# Side-chain replacements in a minibinder against 4 protein

The target was 4 protein.

Target sequence: MYVKKAVNQLILKYNTTCPFLLAKQLHIEIEFVNLGRKMLGFYTKNRRVPIITINESVDYMQQTFICAHELGHHELHPNINTPFLTKNTFYSIDKYEIEAHTFAIELLFANKKIITASDLEVYGIPKQIALLRKYG

Starting binder sequence: MSNDADFPPEEREERRAQGRLTRQIVQNVLGGLDAEEIIREARKEFGPLLPEDIALIRYLKRNAEKAGFGREAYRAAKAAARQ

This is the structural model for those sequences.
Amino acid sequence: MYVKKAVNQLILKYNTTCPFLLAKQLHIEIEFVNLGRKMLGFYTKNRRVPIITINESVDYMQQTFICAHELGHHELHPNINTPFLTKNTFYSIDKYEIEAHTFAIELLFANKKIITASDLEVYGIPKQIALLRKYG
Amino acid sequence: MSNDADFPPEEREERRAQGRLTRQIVQNVLGGLDAEEIIREARKEFGPLLPEDIALIRYLKRNAEKAGFGREAYRAAKAAARQ
């Protein structure tokens, strides 16, 4: 409920589900950097400038999911230090990472009632993360 | 990618300068510099640092170490830049 409400309010305000366009509207800087094989992205806010850093070496659709996840931290966790998103954090039980995953799923699939296996494969999302939609 | 047109001109310049500082910190953390080197390089380019800038450097260094990001990823980033 809490996460889905935040997503719906954002979509209503800016009339888009695209996390890159939302970041632009929210004045969030996006930086593409080679982060190696394991790190996917992270969120920072310093001196009032929020920046989402995304691994340039993964494909665009996975970058879209990473951007949506870090946008979740911007919207839900603005005043806490959040961990770097890595391949291992897809399976995190940390409350804040679960909320950021849920935010990303609700945003990217806001216009779909049913999420298919093909939808998940497009974004590189593990099936376990897609189940979080029911908790949002 | 930010929509700078939403800010007054003076605020736009301040935001750009603040963004450049944070980007340099991030780049140097990812490049494997230690915290003291990162602080020194940031002061050289941007002048005196605030306590929050120092805290950011330490936070990012700790998180990069926990994620296993270091010399291997730095070398990969350098190799990609030569393409």

All structures were computed, and each change's effect on binding was likewise predicted rather than measured.

## 1. Arg15 to Glu

Binder Arg15, in helix 1, hydrogen-bonded to the backbone of target His27. Its replacement with Glu was predicted to weaken binding, so the starting sequence remained the working design. The mutant could not be placed reliably, but a carboxylate presumably could not take over arginine's role as a hydrogen-bond donor.

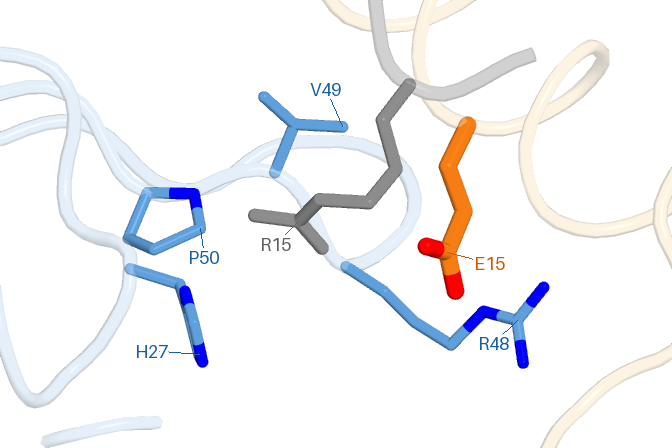
Binder Arg15 (gray) to Glu (orange), with target His27, Arg48, Val49 and Pro50 (blue). The close-ups each come from a single predicted structure, whose polar contacts are dashed; only those that persist from model to model count as bonds in the text.

## 2. Asp53 to Val

In binder helix 3, Asp53 formed a hydrogen bond with target Asn46 and a salt bridge with target Arg47. Val was predicted to destabilize the complex severely and was rejected. No dependable structure emerged; the likely cause was that a nonpolar side chain can make neither interaction.

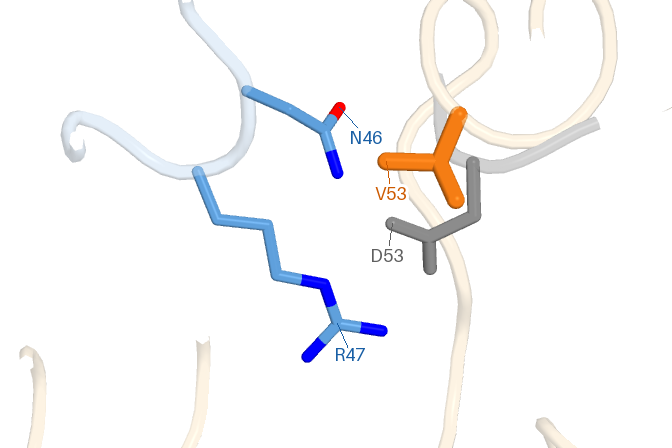
Binder Asp53 to Val, overlaid on the earlier pose, with target Asn46 and Arg47.

## 3. Leu56 to Glu and Ala73 to Leu

Binder Leu56 (helix 3) rested against target Thr44 and Asn46, whereas binder Ala73 (helix 4) had no consistent contact. The paired replacements were expected to hurt greatly and were dropped. The binding geometry was uncertain. Burying a charge at position 56 may have been costly, but neither replacement was tested alone.

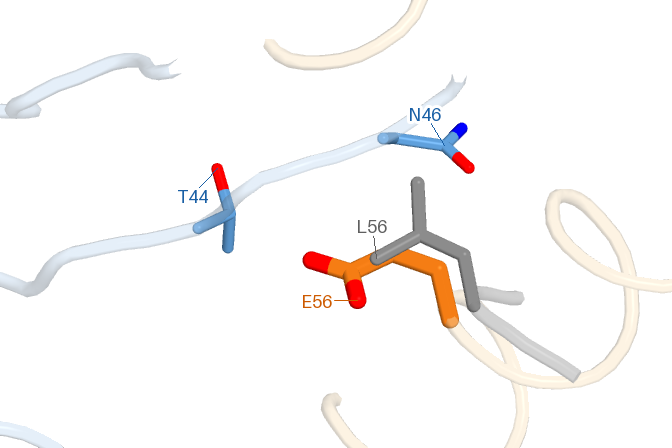
Binder Leu56 to Glu, with target Thr44 and Asn46.

## 4. Asn63 to Gln

Asn63, in binder helix 3, lay against target Phe84. Lengthening it to Gln left predicted binding essentially unchanged, and Asn was retained. Gln reached target Pro83 as well as Phe84, an extra contact that apparently added little.

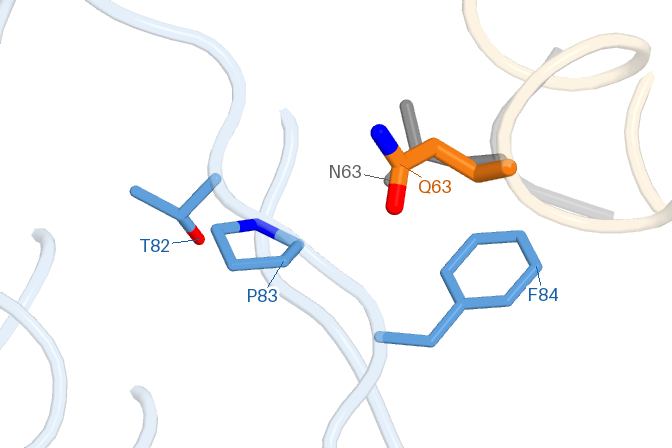
Binder Asn63 to Gln, with target Thr82, Pro83 and Phe84.

## 5. Leu60 to Ile

Binder Leu60, in helix 3, contacted target Phe42 and Phe84. Ile was predicted to stabilize the complex substantially and entered the working design.

Ile touched the same two rings, but the binder shifted. Its Arg15 gained packing with target His27 and Glu29, and its Gln18 a hydrogen bond to target Asn46, while its Thr22 and Arg23 lost packing with target Ile51 and Glu31, respectively. Branching closer to the backbone may have seated the helix better against the aromatic patch.

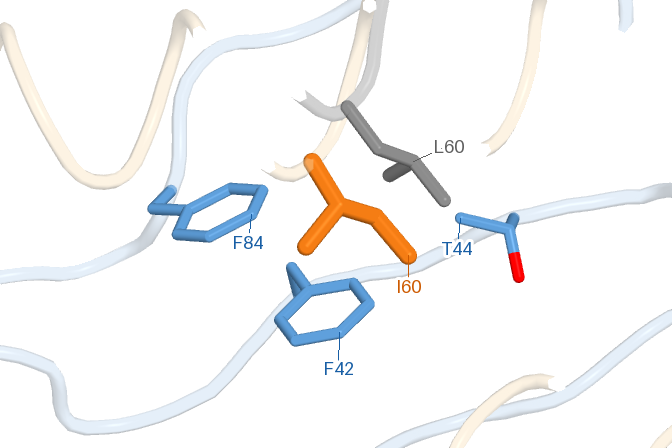
Binder Leu60 to Ile, with target Phe42, Thr44 and Phe84.

## 6. Asp53 to Glu

Binder Asp53, the partner of target Asn46 and Arg47, was extended by one methylene group. This was predicted to weaken binding sharply, and Asp stayed. Glu kept both the hydrogen bond and the salt bridge, so the contacts did not explain the loss. Together with the Val mutant, it suggested that both length and charge mattered.

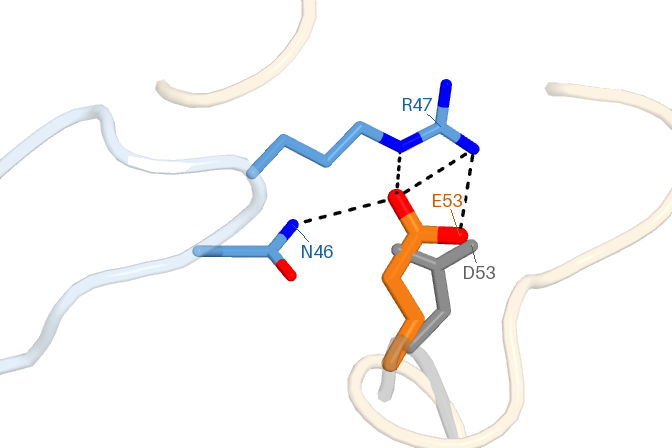
Binder Asp53 to Glu, with target Asn46 and Arg47.

## 7. Val26 to Asp

Val26, in binder helix 1, nestled against target Val33, Leu35 and Phe42. Asp was expected to hurt badly and was discarded. Modelling gave no trustworthy arrangement, plausibly because this hydrophobic patch offered a carboxylate nothing in exchange for the water it would shed.

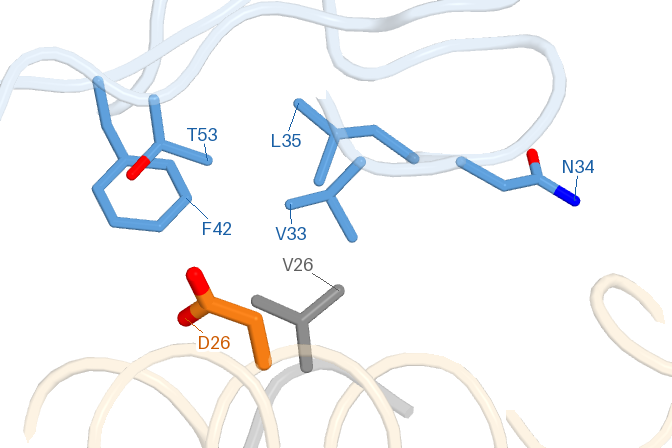
Binder Val26 to Asp, overlaid on the earlier pose, with target Val33, Leu35 and Phe42.

## 8. Arg23 to Leu

Binder Arg23, in helix 1, made a salt bridge with target Glu31 and a hydrogen bond to the target backbone at Phe32. With Leu, predicted stability was about the same, and the working design stood. Leu leaned on target Val33, perhaps trading polar interactions for a nonpolar one of similar value.

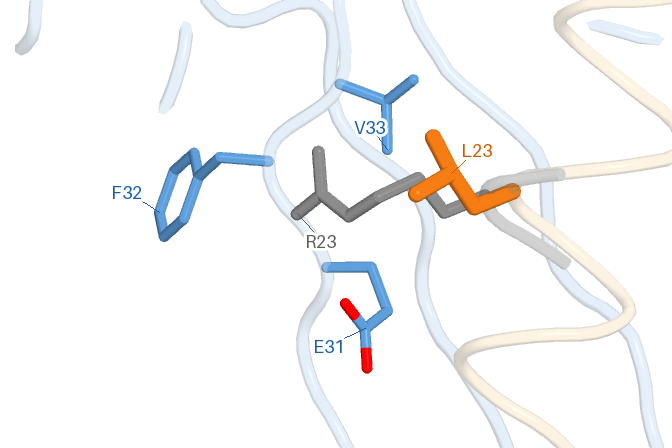
Binder Arg23 to Leu, with target Glu31, Phe32 and Val33.

## 9. Arg23 to Ala and Ala64 to Phe

Binder Arg23 engaged target Glu31 and Phe32, and binder Ala64 (helix 3) touched target Met39. Together, the replacements were predicted to strengthen binding, and both were carried forward.

Ala23 only grazed target Glu31 and Val33, while Phe64 spread across target Leu35, Met39, Phe42 and Phe84. Binder Ala67 lost contact with Met39. Fuller coverage of the hydrophobic surface was a plausible explanation, although Phe64 was never introduced alone.

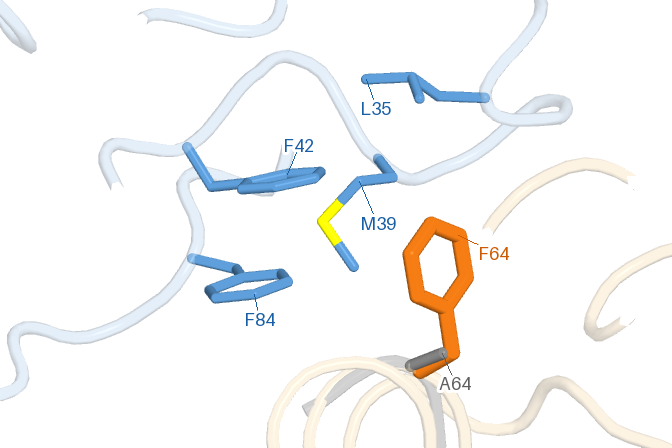
Binder Ala64 to Phe, with target Leu35, Met39, Phe42 and Phe84.

## 10. Arg15 to Gly and Gln18 to Arg

In helix 1, binder Arg15 bonded to the target's His27 backbone, paired with its Glu29 and touched its Val49. Binder Gln18 hydrogen-bonded to target Asn46 and lay against Arg47 and Val49. Replacing both was predicted to destabilize the complex markedly, so neither replacement was kept.

Gly15 scarcely reached the target, and Arg18 sat close to the like charge of target Arg47. Lost bonds, repulsion and glycine's poor helix propensity could all have contributed.

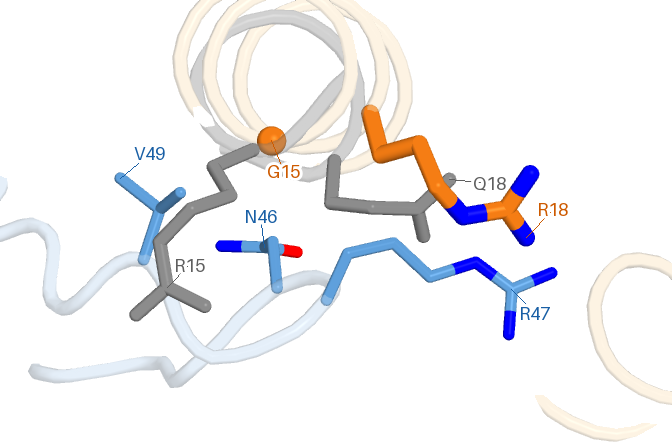
Binder Arg15 to Gly and Gln18 to Arg, with the earlier binder overlaid on the new pose beside target Asn46, Arg47 and Val49.

## 11. Asn3 to Tyr

Asn3, in the binder's N-terminal loop, touched target Lys24. Tyr was expected neither to help nor to hurt and was not adopted. It met the same lysine, suggesting that a larger side chain had little to gain there.

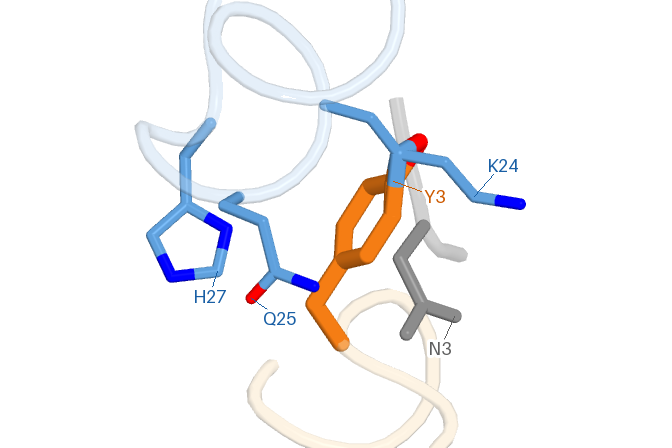
Binder Asn3 to Tyr, with the earlier binder overlaid on the new pose beside target Lys24, Gln25 and His27.

## 12. Ala55 to Arg and Tyr59 to Arg

In binder helix 3, Ala55 had no persistent contact, while Tyr59 lay against target Thr44, Asn81 and Phe84 and hydrogen-bonded to the Thr82 backbone. The mutant was predicted to bind about as well as the working design, which was retained.

Arg55 found no regular partner. Arg59 hydrogen-bonded to target Thr44, Asn81 and the Lys45 backbone, possibly offsetting the lost aromatic packing.

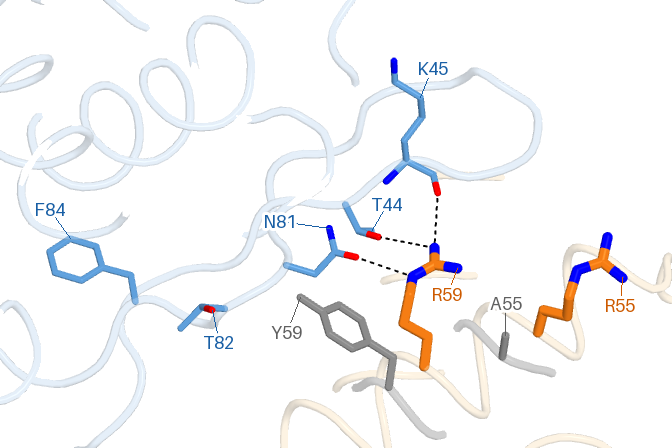
Binder Ala55 to Arg and Tyr59 to Arg, with target Thr44, Lys45, Asn81, Thr82 and Phe84.

## 13. Gly19 to Arg and Gly70 to Asp

Binder Gly19 (helix 1) only brushed target Glu31 and Ile51, and Gly70, in a binder loop, made no lasting contact. The pair was predicted to stabilize the complex and joined the working design.

Arg19 formed salt bridges with target Glu29 and Glu31, and Asp70 hydrogen-bonded to the backbone of target Arg37. Binder Gln27, Asn63 and Phe69 also gained hydrogen bonds. Charge pairing with the acidic strand and anchoring of the loop may both have helped; their shares were not separated.

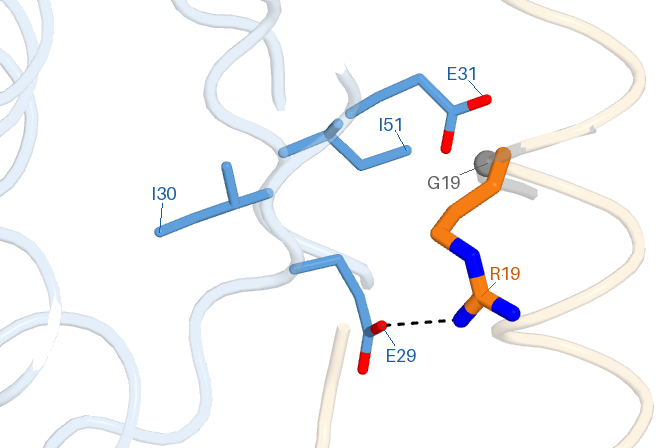
Binder Gly19 to Arg, with target Glu29, Ile30, Glu31 and Ile51.

## 14. Ala23 to His and Glu72 to Trp

Binder Ala23 lightly touched target Glu31 and Val33, and binder Glu72 (helix 4) formed a salt bridge with target Arg37. Predicted binding hardly moved with these replacements, and they were set aside. His23 met target Val33, while Trp72 contacted target Glu97 and His101 instead of Arg37. New packing may have balanced the loss of the salt bridge and of hydrogen bonds elsewhere.

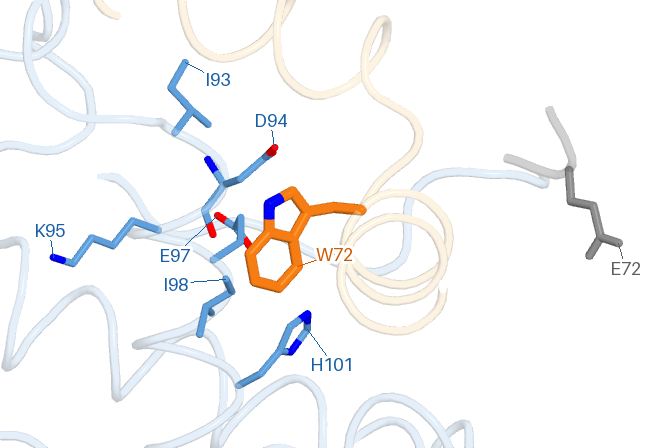
Binder Glu72 to Trp, with the earlier binder overlaid on the new pose beside target Glu97, Ile98 and His101.

## 15. Ala23 to Arg and Asn63 to Glu

Binder Ala23 made only marginal contact, whereas binder Asn63 lay against target Phe84 and hydrogen-bonded to its backbone. The double replacement was predicted to be neutral and was not taken up. Arg23 recovered its salt bridge with target Glu31, and Glu63 preserved both Phe84 contacts. Position 23 again appeared permissive.

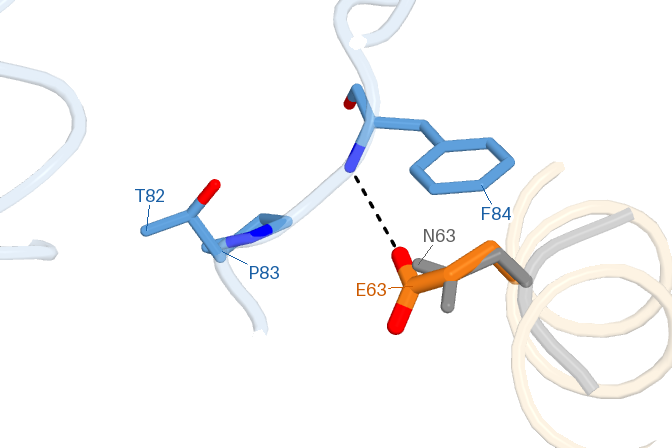
Binder Asn63 to Glu, with target Thr82, Pro83 and Phe84.

## 16. Arg19 to Tyr and Gly68 to Gln

Binder Arg19 bridged target Glu29 and Glu31, and Gly68, in a binder loop, skimmed target Lys38. These replacements were predicted to weaken binding greatly and were rejected.

Tyr19 touched Glu31 without either salt bridge, and Gln68 still hardly reached Lys38. Lost charge pairing was a likely cause, though removing a flexible glycine could also have strained the loop.

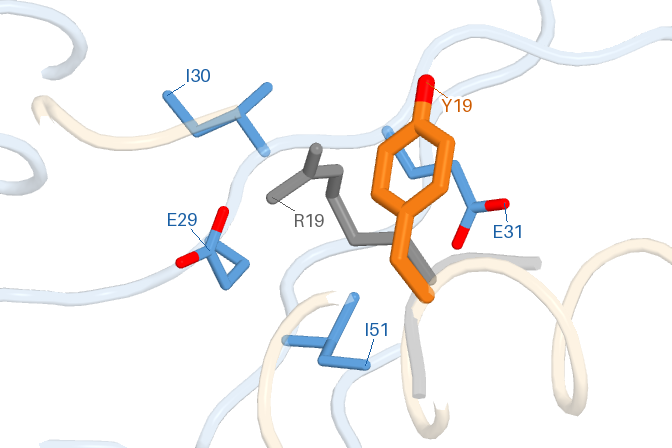
Binder Arg19 to Tyr, with target Glu29, Ile30, Glu31 and Ile51.

## 17. Leu56 to Arg and Tyr59 to Arg

Binder Leu56 covered target Thr44 and Asn46, and binder Tyr59 contacted target Thr44, Asn81, Thr82 and Phe84. Arginine at both sites was expected to hurt considerably, and the working design was kept.

Arg56 and Arg59 hydrogen-bonded to target Asn46 and Asn81, respectively, but binder Glu52, Asp53 and Asn63 lost hydrogen bonds. Because mutant 12 tolerated Arg59, the disruption may have come from Arg56 or from placing two positive charges one turn apart.

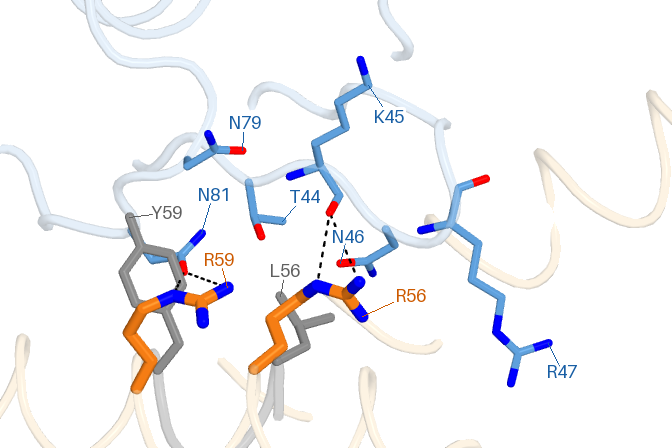
Binder Leu56 to Arg and Tyr59 to Arg, with the earlier binder overlaid on the new pose beside target Thr44, Asn46, Arg47 and Asn81.

## Final design and target preferences

Mutant 13 was the best overall and was predicted to bind far more strongly than the starting design. It carried Gly19 to Arg, Arg23 to Ala, Leu60 to Ile, Ala64 to Phe and Gly70 to Asp.

Final binder sequence: MSNDADFPPEEREERRAQRRLTAQIVQNVLGGLDAEEIIREARKEFGPLLPEDIALIRYIKRNFEKAGFDREAYRAAKAAARQ

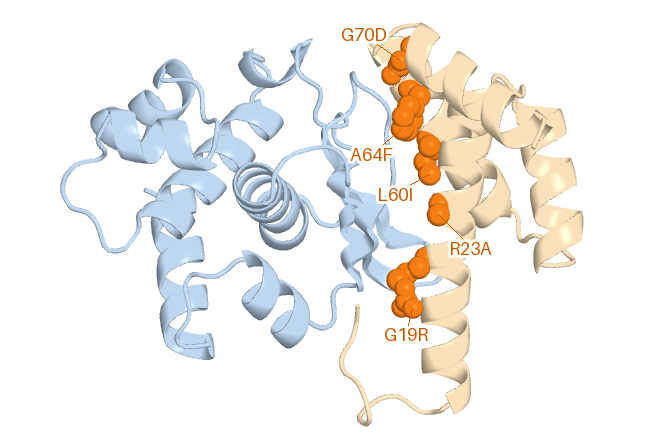
The final complex, with the target pale blue, the binder pale orange and side chains differing from the start as orange spheres.

The predictions favored a hydrophobic center, with binder Val26, Ile60 and Phe64 covering target Val33, Leu35, Met39, Phe42 and Phe84. Shape mattered there, since Ile60 far outperformed its isomer Leu. Around this center they favored complementary polar groups: binder Arg15 and Arg19 facing the target's Glu29–Glu31 strand, binder Gln18 and the short, acidic Asp53 at target Asn46 and Arg47, and binder Asp70 at the backbone of target Arg37. Support for positions 18, 19, 64 and 70 came only from paired replacements.

Binder positions 3, 23, 55, 59, 63 and 72 each tolerated some change. The predictions argued against an acid at 15 or 26, and against a nonpolar or longer side chain at 53. Less directly, they also argued against a charge in place of Leu56, a positive side chain beside target Arg47, and the loss of Arg19.